Fitting a nanobody to a Pantoea NinX family protein

The site on this target, a NinX family phage protein from Pantoea, set aromatic rings among acidic side chains. That posed a chemical problem, because rings generally benefit from being covered, whereas carboxylates are costly to take out of water without a polar partner. Nothing here was measured: all structures and effects on binding were computed.

Target sequence: MNKEGVMRNIAVKTDELTGAALDWAVADAIGLPKPKQVDGDGVWHRWYQPVLSNGEPWGSEECFHPSTDWSQCGPLINRFKVMVDHDFEDYSTPKEPCYAESNYYWAIGETELIAICRTIVKRHFGESVNVPAELVETA

Starting nanobody: DVQLQESGGGLVQAGGSLRLSCAASGSISKFRAMGWWRQAPGKEREFVARILNGGDILLADSVKGRFTISIDSAENTLALQMNRLKPEDTAVYYCFALKRREYWGQGTQVTVSS

The predicted pose of the binder on its target:
């Protein structure tokens, strides 16, 4: 991160995204507003407003992390018509048994959430996406 | 490393059939998915078909009812049966396999004359 708190982006392969970097890319894919500065904890976050089925706000804004939160990821399955599949025998991709597919794009992941999120990013941005560098460097 | 070798391409009249094969180094059962993409001159790559290691099949809308994808475990090959071929099916057909990353064959030319 530079001293001014200005976002510095790097290109990352979509199939390698995890954690906060993956969540950031999903936020871009679904059009959440980009922050102009880091939050009070010094970290770049994306925020969203949960809504009821009738469109009315439900509770407060939440930090967006669909790659680890089914309540945030679940609605994306229907929105993007995501198909999810598993390698129960762990024969082909033992560390990444989950597979997701949407609009002829696909990805694998350690969890269903990761596979779904990577697929959404790939269908929107392709094989590479720009994310804030500090979100990648914490691995 | 995975190596893929396509075969079975060629010239065929419209309405005809071709069967493409893709041989893989190593066991096909070790791949998460296998399938076919194609690219016509001057156009972007186009998805054709894929099969998952559990047997689930997806075909592009443009080839449904005409193309069939299958795995021959005994021969360790992926096959694409192409029936009722149209001039629009003319392209280089690429085999792909997915494990931790995608692997691609060199492609085989299919030309459909009217």
């Amino acid at each position: 991160m530079n001293k001014e708190g200005v976002m510095r982006n790097i290109a990352v392969k979509t199939d390698e995204l995890t954690g906060a970097a993956l969540d950031w890319a999903v936020a871009d894919a679904i059009g959440l507003p980009k922050p102009k500065q880091v939050d009070g904890d010094g970290v770049w976050h994306r925020w969203y407003q949960p809504v009821l089925s009738n469109g009315e706000p439900w509770g407060s804004e939440e930090c967006f992390h669909p790659s680890t939160d089914w309540s945030q990821c679940g609605p994306l399955i229907n929105r993007f018509k995501v198909m999810v599949d598993h390698d129960f025998e762990d024969y082909s991709t033992p560390k990444e048994p989950c597979y997701a597919e949407s609009n002829y794009y696909w990805a694998i992941g350690e969890t269903e959430l990761i596979a779904i999120c990577r697929t959404i990013v790939k269908r929107h941005f392709g094989e590479s996406v720009n994310v804030p560098a500090e979100l990648v460097e914490t691995a | 490393d995975v190596q893929l070798q396509e075969s079975g391409g060629g010239l065929v009249q419209a309405g005809g059939s071709l069967r493409l094969s893709c041989a893989a180094s190593g066991s096909i059962s070790k791949f998460r998915a296998m399938g076919w993409w194609r690219q016509a001159p001057g156009k972007e790559r186009e998805f054709v078909a894929r099969i998952l290691n559990g047997g689930d099949i997806l075909l592009a809308d443009s080839v449904k009812g005409r193309f069939t994808i299958s795995i021959d475990s005994a021969e360790n090959t992926l096959a694409l049966q192409m029936n009722r071929l149209k001039p629009e099916d003319t392209a280089v057909y690429y085999c792909f396999a997915l494990k931790r990353r995608e692997y691609w064959g060199q492609g085989t030319q299919v030309t459909v004359s009217s």

Residues are numbered sequentially along each chain, not by an antibody scheme. Each mutant was built on, and compared with, the best design so far, called the incumbent.

The first mutant changed serine 29 to histidine and arginine 32 to lysine in CDR1, and arginine 50 to lysine in CDR2. Ser29 had grazed target Tyr91. Arg32 had held target Asp85 by a salt bridge and a backbone hydrogen bond while resting on target Tyr99, and Arg50 had paired with target Glu101. This variant was predicted to lose affinity, and it could not be placed reliably. Both charges survived, so arginine's shape may have mattered, although the histidine could also have been responsible.

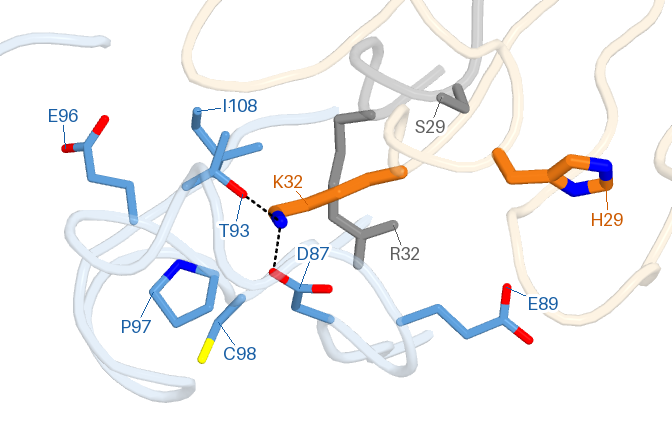
Arginine 32 to lysine and serine 29 to histidine, with old side chains gray, new ones orange, and target residues including Asp87 and Glu96 blue. The close-ups each come from a single predicted structure, whose polar contacts are dashed; some don't hold up in repeat predictions, and the text doesn't count them.

The next mutant combined arginine 50 to leucine with two CDR3 substitutions, phenylalanine 96 to tyrosine and arginine 100 to tyrosine. Arg50 had bridged to target Glu101, Phe96 had lain against target Trp106, and Arg100 had brushed target Thr93, Lys95 and Ile108. When these changes were made, predicted binding went down. No dependable pose emerged, but leucine could not have kept the salt bridge.

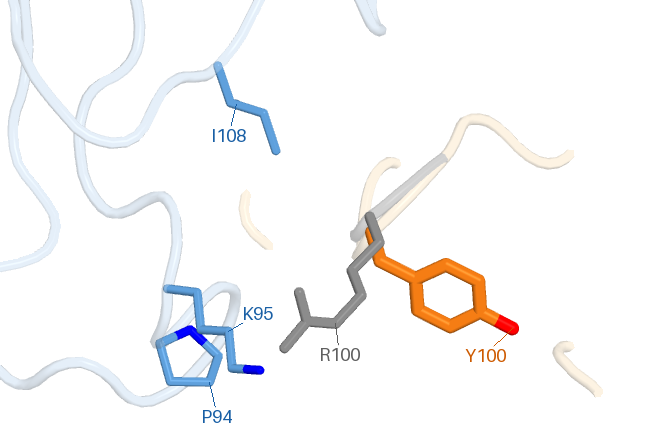
Arginine 100 to tyrosine, overlaid on the earlier pose beside target Pro94, Lys95 and Ile108.

Phenylalanine 31 to leucine, arginine 32 to asparagine and phenylalanine 96 to leucine followed. Phe31 had skimmed target Ser92, Arg32 had engaged target Asp85 and Tyr99, and Phe96 had met target Trp106. The computed consequence for complex formation was a loss. The placement was uncertain, leaving the missing charge at binder position 32 as only a plausible cause.

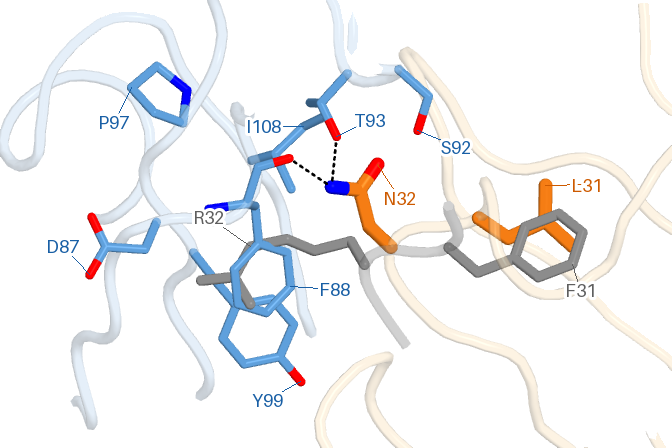
Arginine 32 to asparagine and phenylalanine 31 to leucine, with target Asp87, Ser92 and Tyr99.

Arginine 101 to tyrosine altered a CDR3 residue that had no lasting contact with the target. On this prediction, binding became stronger, and the mutant became the incumbent. Tyr101 hydrogen-bonded to target Glu16, and neighbouring Arg100 gained a salt bridge to target Glu96, although binder Glu102 stopped packing against target Trp106. The gain probably came from giving an idle position a partner.

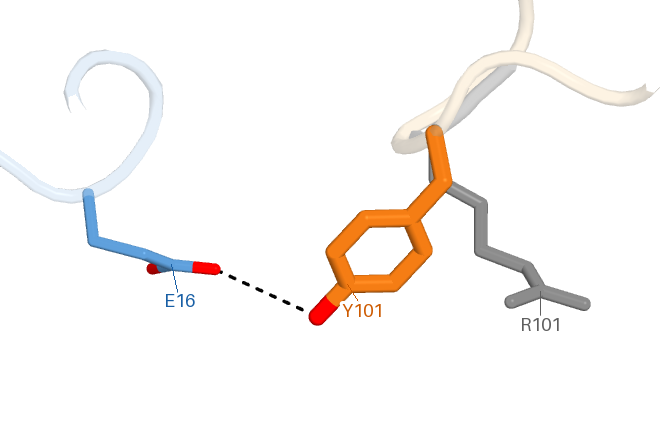
Arginine 101 to tyrosine, with target Glu16.

Leucine 52 to arginine replaced a CDR2 side chain that lay against target Asp85 and Tyr99. The model suggested that affinity ended far lower than before, and it offered no trustworthy pose. Despite the acids nearby, this spot may have lacked room for a long, charged side chain.

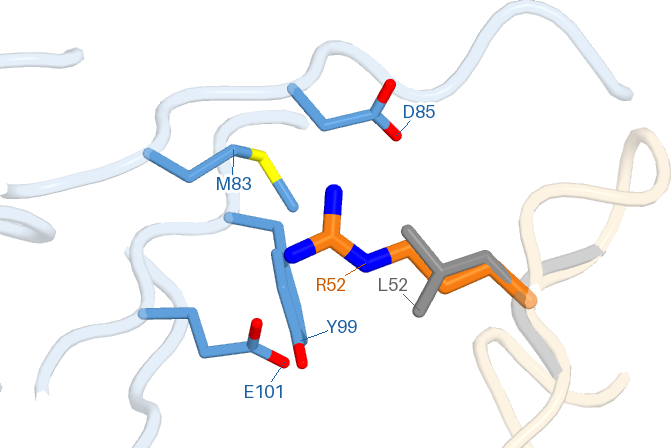
Leucine 52 to arginine, overlaid on the earlier pose with target Met83, Asp85, Tyr99 and Glu101.

Arginine 100 to tyrosine was then tried alone. In the incumbent, Arg100 formed salt bridges with target Glu16 and Glu96 and hydrogen-bonded to the backbone of target Asp15, though it sat near the like-charged target Arg118. The variant was dropped, being predicted to bind far worse. Its position was unresolved, but losing the ion pairs was a reasonable explanation.

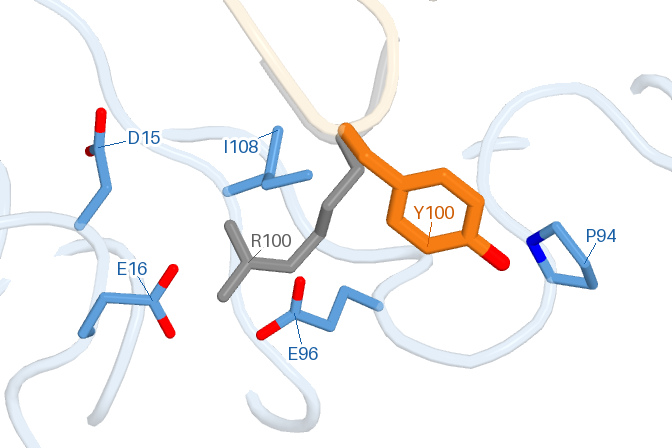
Arginine 100 to tyrosine, overlaid on the earlier pose near target Asp15, Glu16 and Glu96.

Methionine 34 to threonine changed a CDR1 residue with no stable target contact. The variant gained predicted affinity and became the incumbent. Thr34 made no stable contact either, so the interface did not explain the gain.

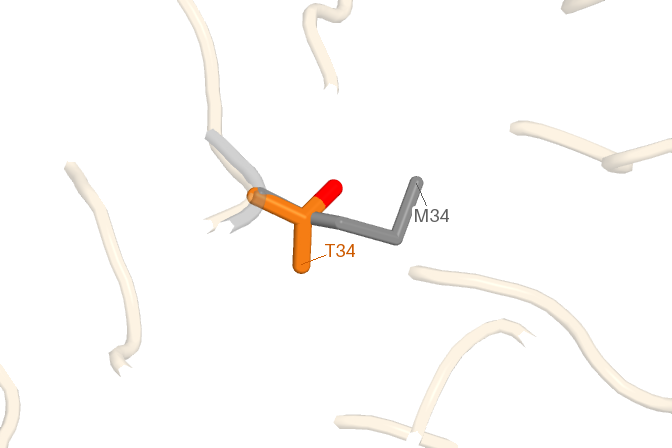
Methionine 34 to threonine, with no target residue near enough to draw.

Asparagine 53 to lysine replaced a CDR2 residue that hydrogen-bonded to target Asp87 and Ser92. With this substitution, modelled binding went up, and it was carried forward. Lys53 lay against target Asp87 and formed a salt bridge with it, while binder Lys30 lost a backbone hydrogen bond to target Ser92. A positive charge apparently suited this acidic loop better than a neutral amide.

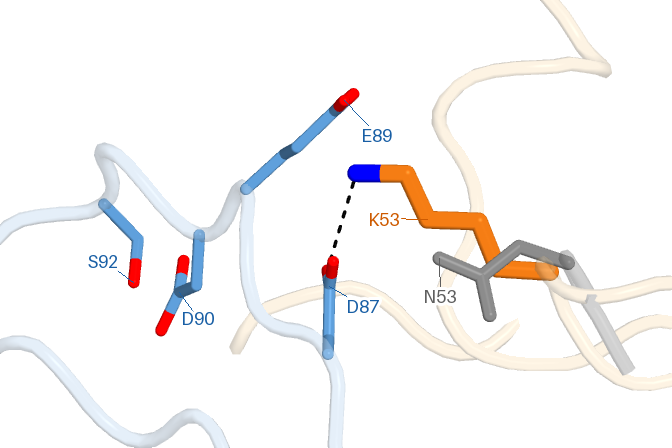
Asparagine 53 to lysine, with target Asp87, Glu89, Asp90 and Ser92.

Another mutant joined arginine 32 to lysine, aspartate 56 to proline in CDR2, and arginine 100 to leucine. Arg32 had contacted target Asp85, Asp87 and Tyr99, and Asp56 had grazed target Met83. Arg100, in this incumbent, only brushed target Pro94 and Ile108. The predicted result for complex formation was a large loss. The nanobody docked differently, with Lys32 on target Tyr105, Pro56 against target Tyr91, Tyr99 and Trp106, and Leu100 without a steady partner. No single substitution could be blamed.

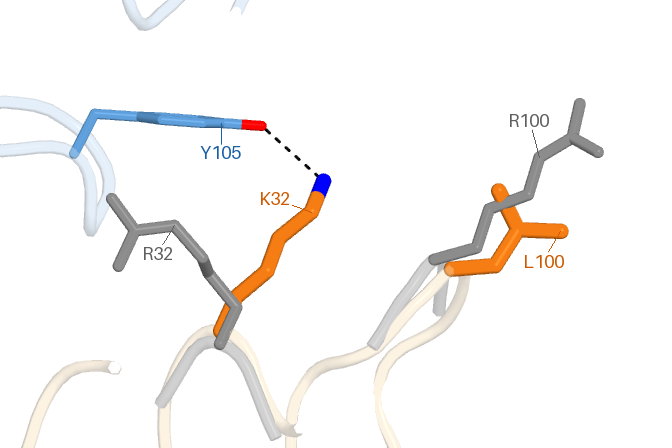
Arginine 32 to lysine and arginine 100 to leucine, with the old binder overlaid on the new pose and target Tyr105 drawn.

Leucine 58 to isoleucine and leucine 59 to tyrosine, both in CDR2, came with phenylalanine 96 to tryptophan. Leu58 had rested on target Tyr104, which Leu59 just reached, and Phe96 on target Trp106. By this prediction, binding would be much weaker. No reliable pose was found, so crowding by the larger rings remained a guess.

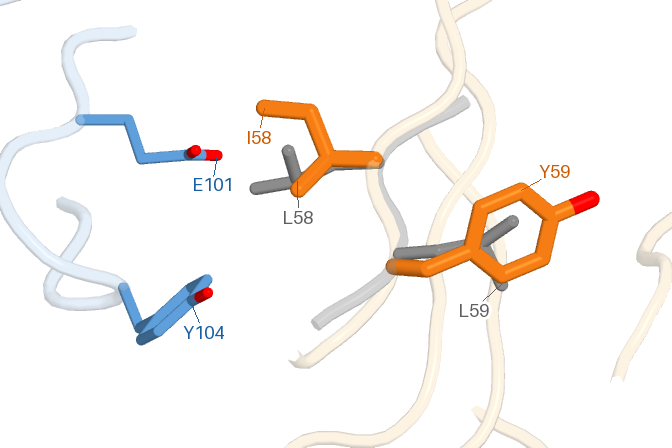
Leucine 58 to isoleucine and leucine 59 to tyrosine, with target Glu101 and Tyr104.

Arginine 100 to phenylalanine changed a side chain in light contact with target Pro94 and Ile108. The model put affinity far lower than before. Phe100 only skimmed the target, while binder Arg32 left target Asp85 and Tyr99 for a salt bridge with target Asp87 and a bond to the backbone of target Glu96. Since tyrosine had also fared badly here, Arg100's charge may have helped orient the binder even when its direct contacts were faint.

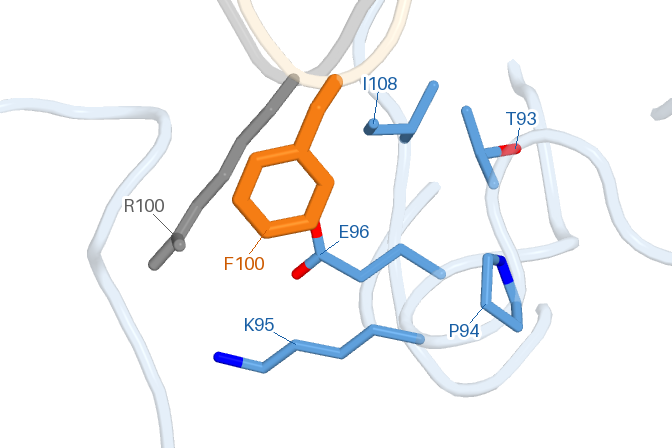
Arginine 100 to phenylalanine, with target Thr93, Lys95, Glu96 and Ile108.

Arginine 32 to valine, phenylalanine 96 to leucine and, also in CDR3, leucine 98 to phenylalanine came next. Arg32 had paired with target Asp85, Phe96 had covered target Trp106, and Leu98 had touched target Tyr99. This variant was discarded, with far worse computed binding. Val32 still met target Tyr99, Leu96 stayed on target Trp106, and Phe98 lay against target Trp106, Ala107 and Ile108. The new packing probably could not repay the lost bonds to target Asp85.

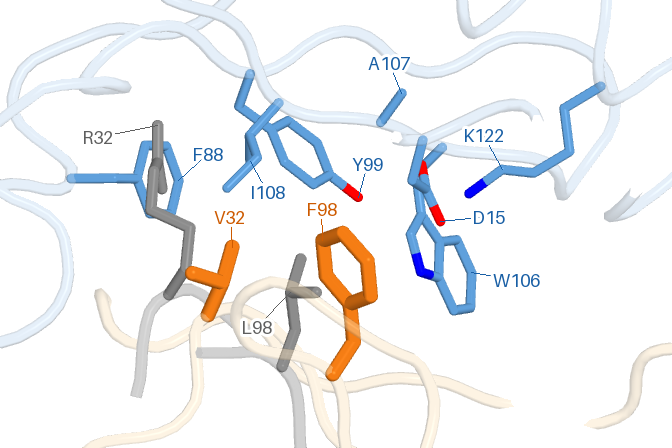
Arginine 32 to valine and leucine 98 to phenylalanine, with target Tyr99, Trp106, Ala107 and Ile108.

Phenylalanine 31 to leucine and phenylalanine 96 to valine were combined with glutamate 102 to threonine in CDR3. Phe31 had no steady partner, and Phe96 and Glu102 both touched target Trp106, the glutamate hydrogen-bonding to it while lying near target Glu127. The variant gained predicted affinity and became the incumbent. Leu31 stayed unengaged, Val96 kept its packing, and Thr102 hydrogen-bonded to target Trp106 and Lys122. Binder Ala33 reached target Trp106, as framework Trp37 shifted to target Tyr104 and Tyr105. Relief of charge repulsion was a likely contributor, though it was not isolated.

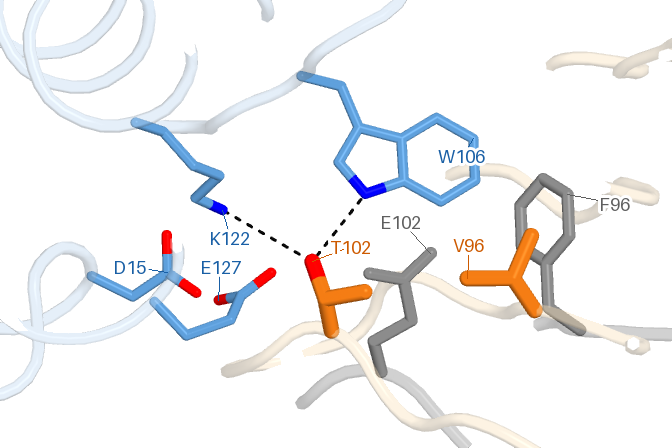
Glutamate 102 to threonine and phenylalanine 96 to valine, with target Asp15, Trp106, Lys122 and Glu127.

Leucine 52 to phenylalanine, leucine 58 to valine and threonine 102 to glutamate followed. The leucines had rested on target Tyr99 and Tyr104 respectively, and Thr102 had bonded to target Trp106 and Lys122. When these were introduced, expected binding went down sharply. Phe52 and Val58 kept those aromatic partners. Glu102 formed a salt bridge with target Lys122 but sat close to target Asp15 and Glu127, and binder Lys53 lost a salt bridge to target Glu89. Repulsion may have outweighed the new ion pair, though the CDR2 substitutions could have shared the blame.

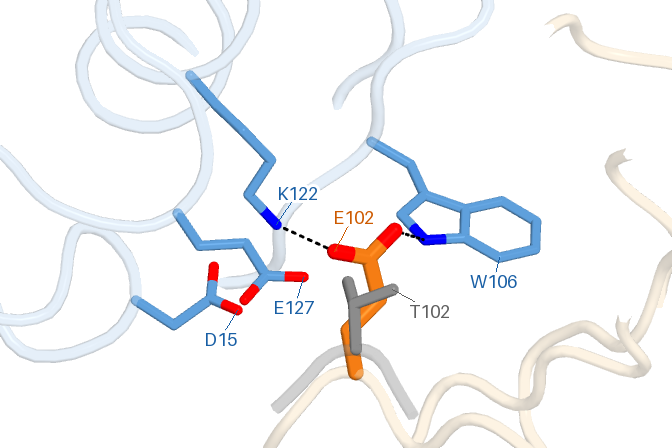
Threonine 102 to glutamate, with target Asp15, Trp106, Lys122 and Glu127.

Alanine 33 to valine in CDR1 came with leucine 98 to valine and tyrosine 101 to glycine. Ala33 had touched target Trp106, Leu98 had spanned target Tyr99, Trp106 and Ile108, and Tyr101 had lain along target Lys13, Asp15 and Glu16. The modelled effect on complex formation was a large loss. Val33 reached target Tyr99 as Val98 let go of it, Gly101 merely grazed target Ile108, and binder Arg32 lost its salt bridge to target Asp85. Trimming CDR3 probably removed useful packing along with the tyrosine's hydrogen bond.

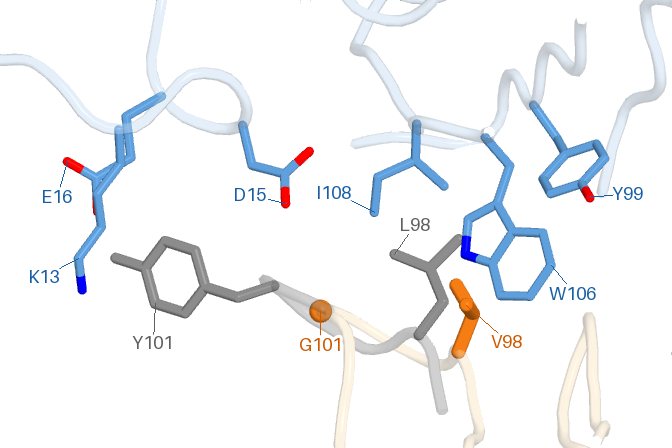
Leucine 98 to valine and tyrosine 101 to glycine, with target Lys13, Asp15, Glu16, Tyr99, Trp106 and Ile108.

The best design carried phenylalanine 31 to leucine, methionine 34 to threonine, asparagine 53 to lysine, phenylalanine 96 to valine, arginine 101 to tyrosine and glutamate 102 to threonine. It was predicted to bind far better than the starting nanobody, with a confidently modelled interface.

Final sequence: DVQLQESGGGLVQAGGSLRLSCAASGSISKLRATGWWRQAPGKEREFVARILKGGDILLADSVKGRFTISIDSAENTLALQMNRLKPEDTAVYYCVALKRYTYWGQGTQVTVSS

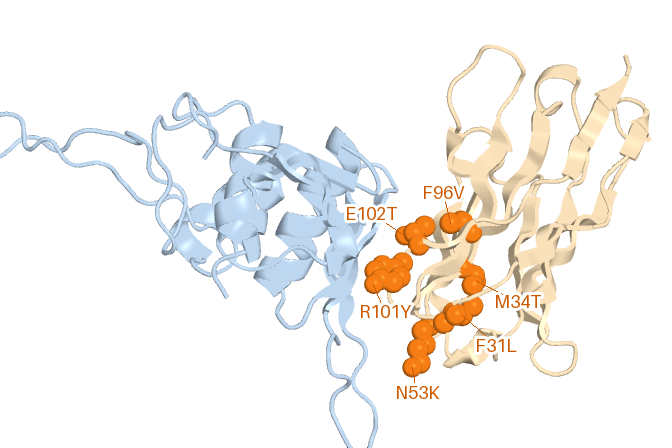
The whole final complex, with the target pale blue, the binder pale orange, and side chains that differ from the start as orange spheres.

The predictions favored a nonpolar centre edged with positive charge. Binder Ala33, Trp37, Phe47, Leu52, Leu58, Val96 and Leu98 covered the patch formed by target Tyr99, Tyr104, Tyr105, Trp106 and Ile108. Around it, binder Arg32 paired with target Asp85, Arg50 with target Glu101, Lys53 with target Asp87 and Glu89, and Arg100 with target Glu96. At binder positions 101 and 102, the preferred side chains were neutral hydrogen bonders, tyrosine and threonine.

The predictions argued most directly against arginine at binder position 52 and aromatic rings at 100. On the weaker evidence of combined substitutions, they also disfavored replacing binder Arg32 or Arg50, enlarging position 96, stripping away Tyr101, or placing an acid at 102.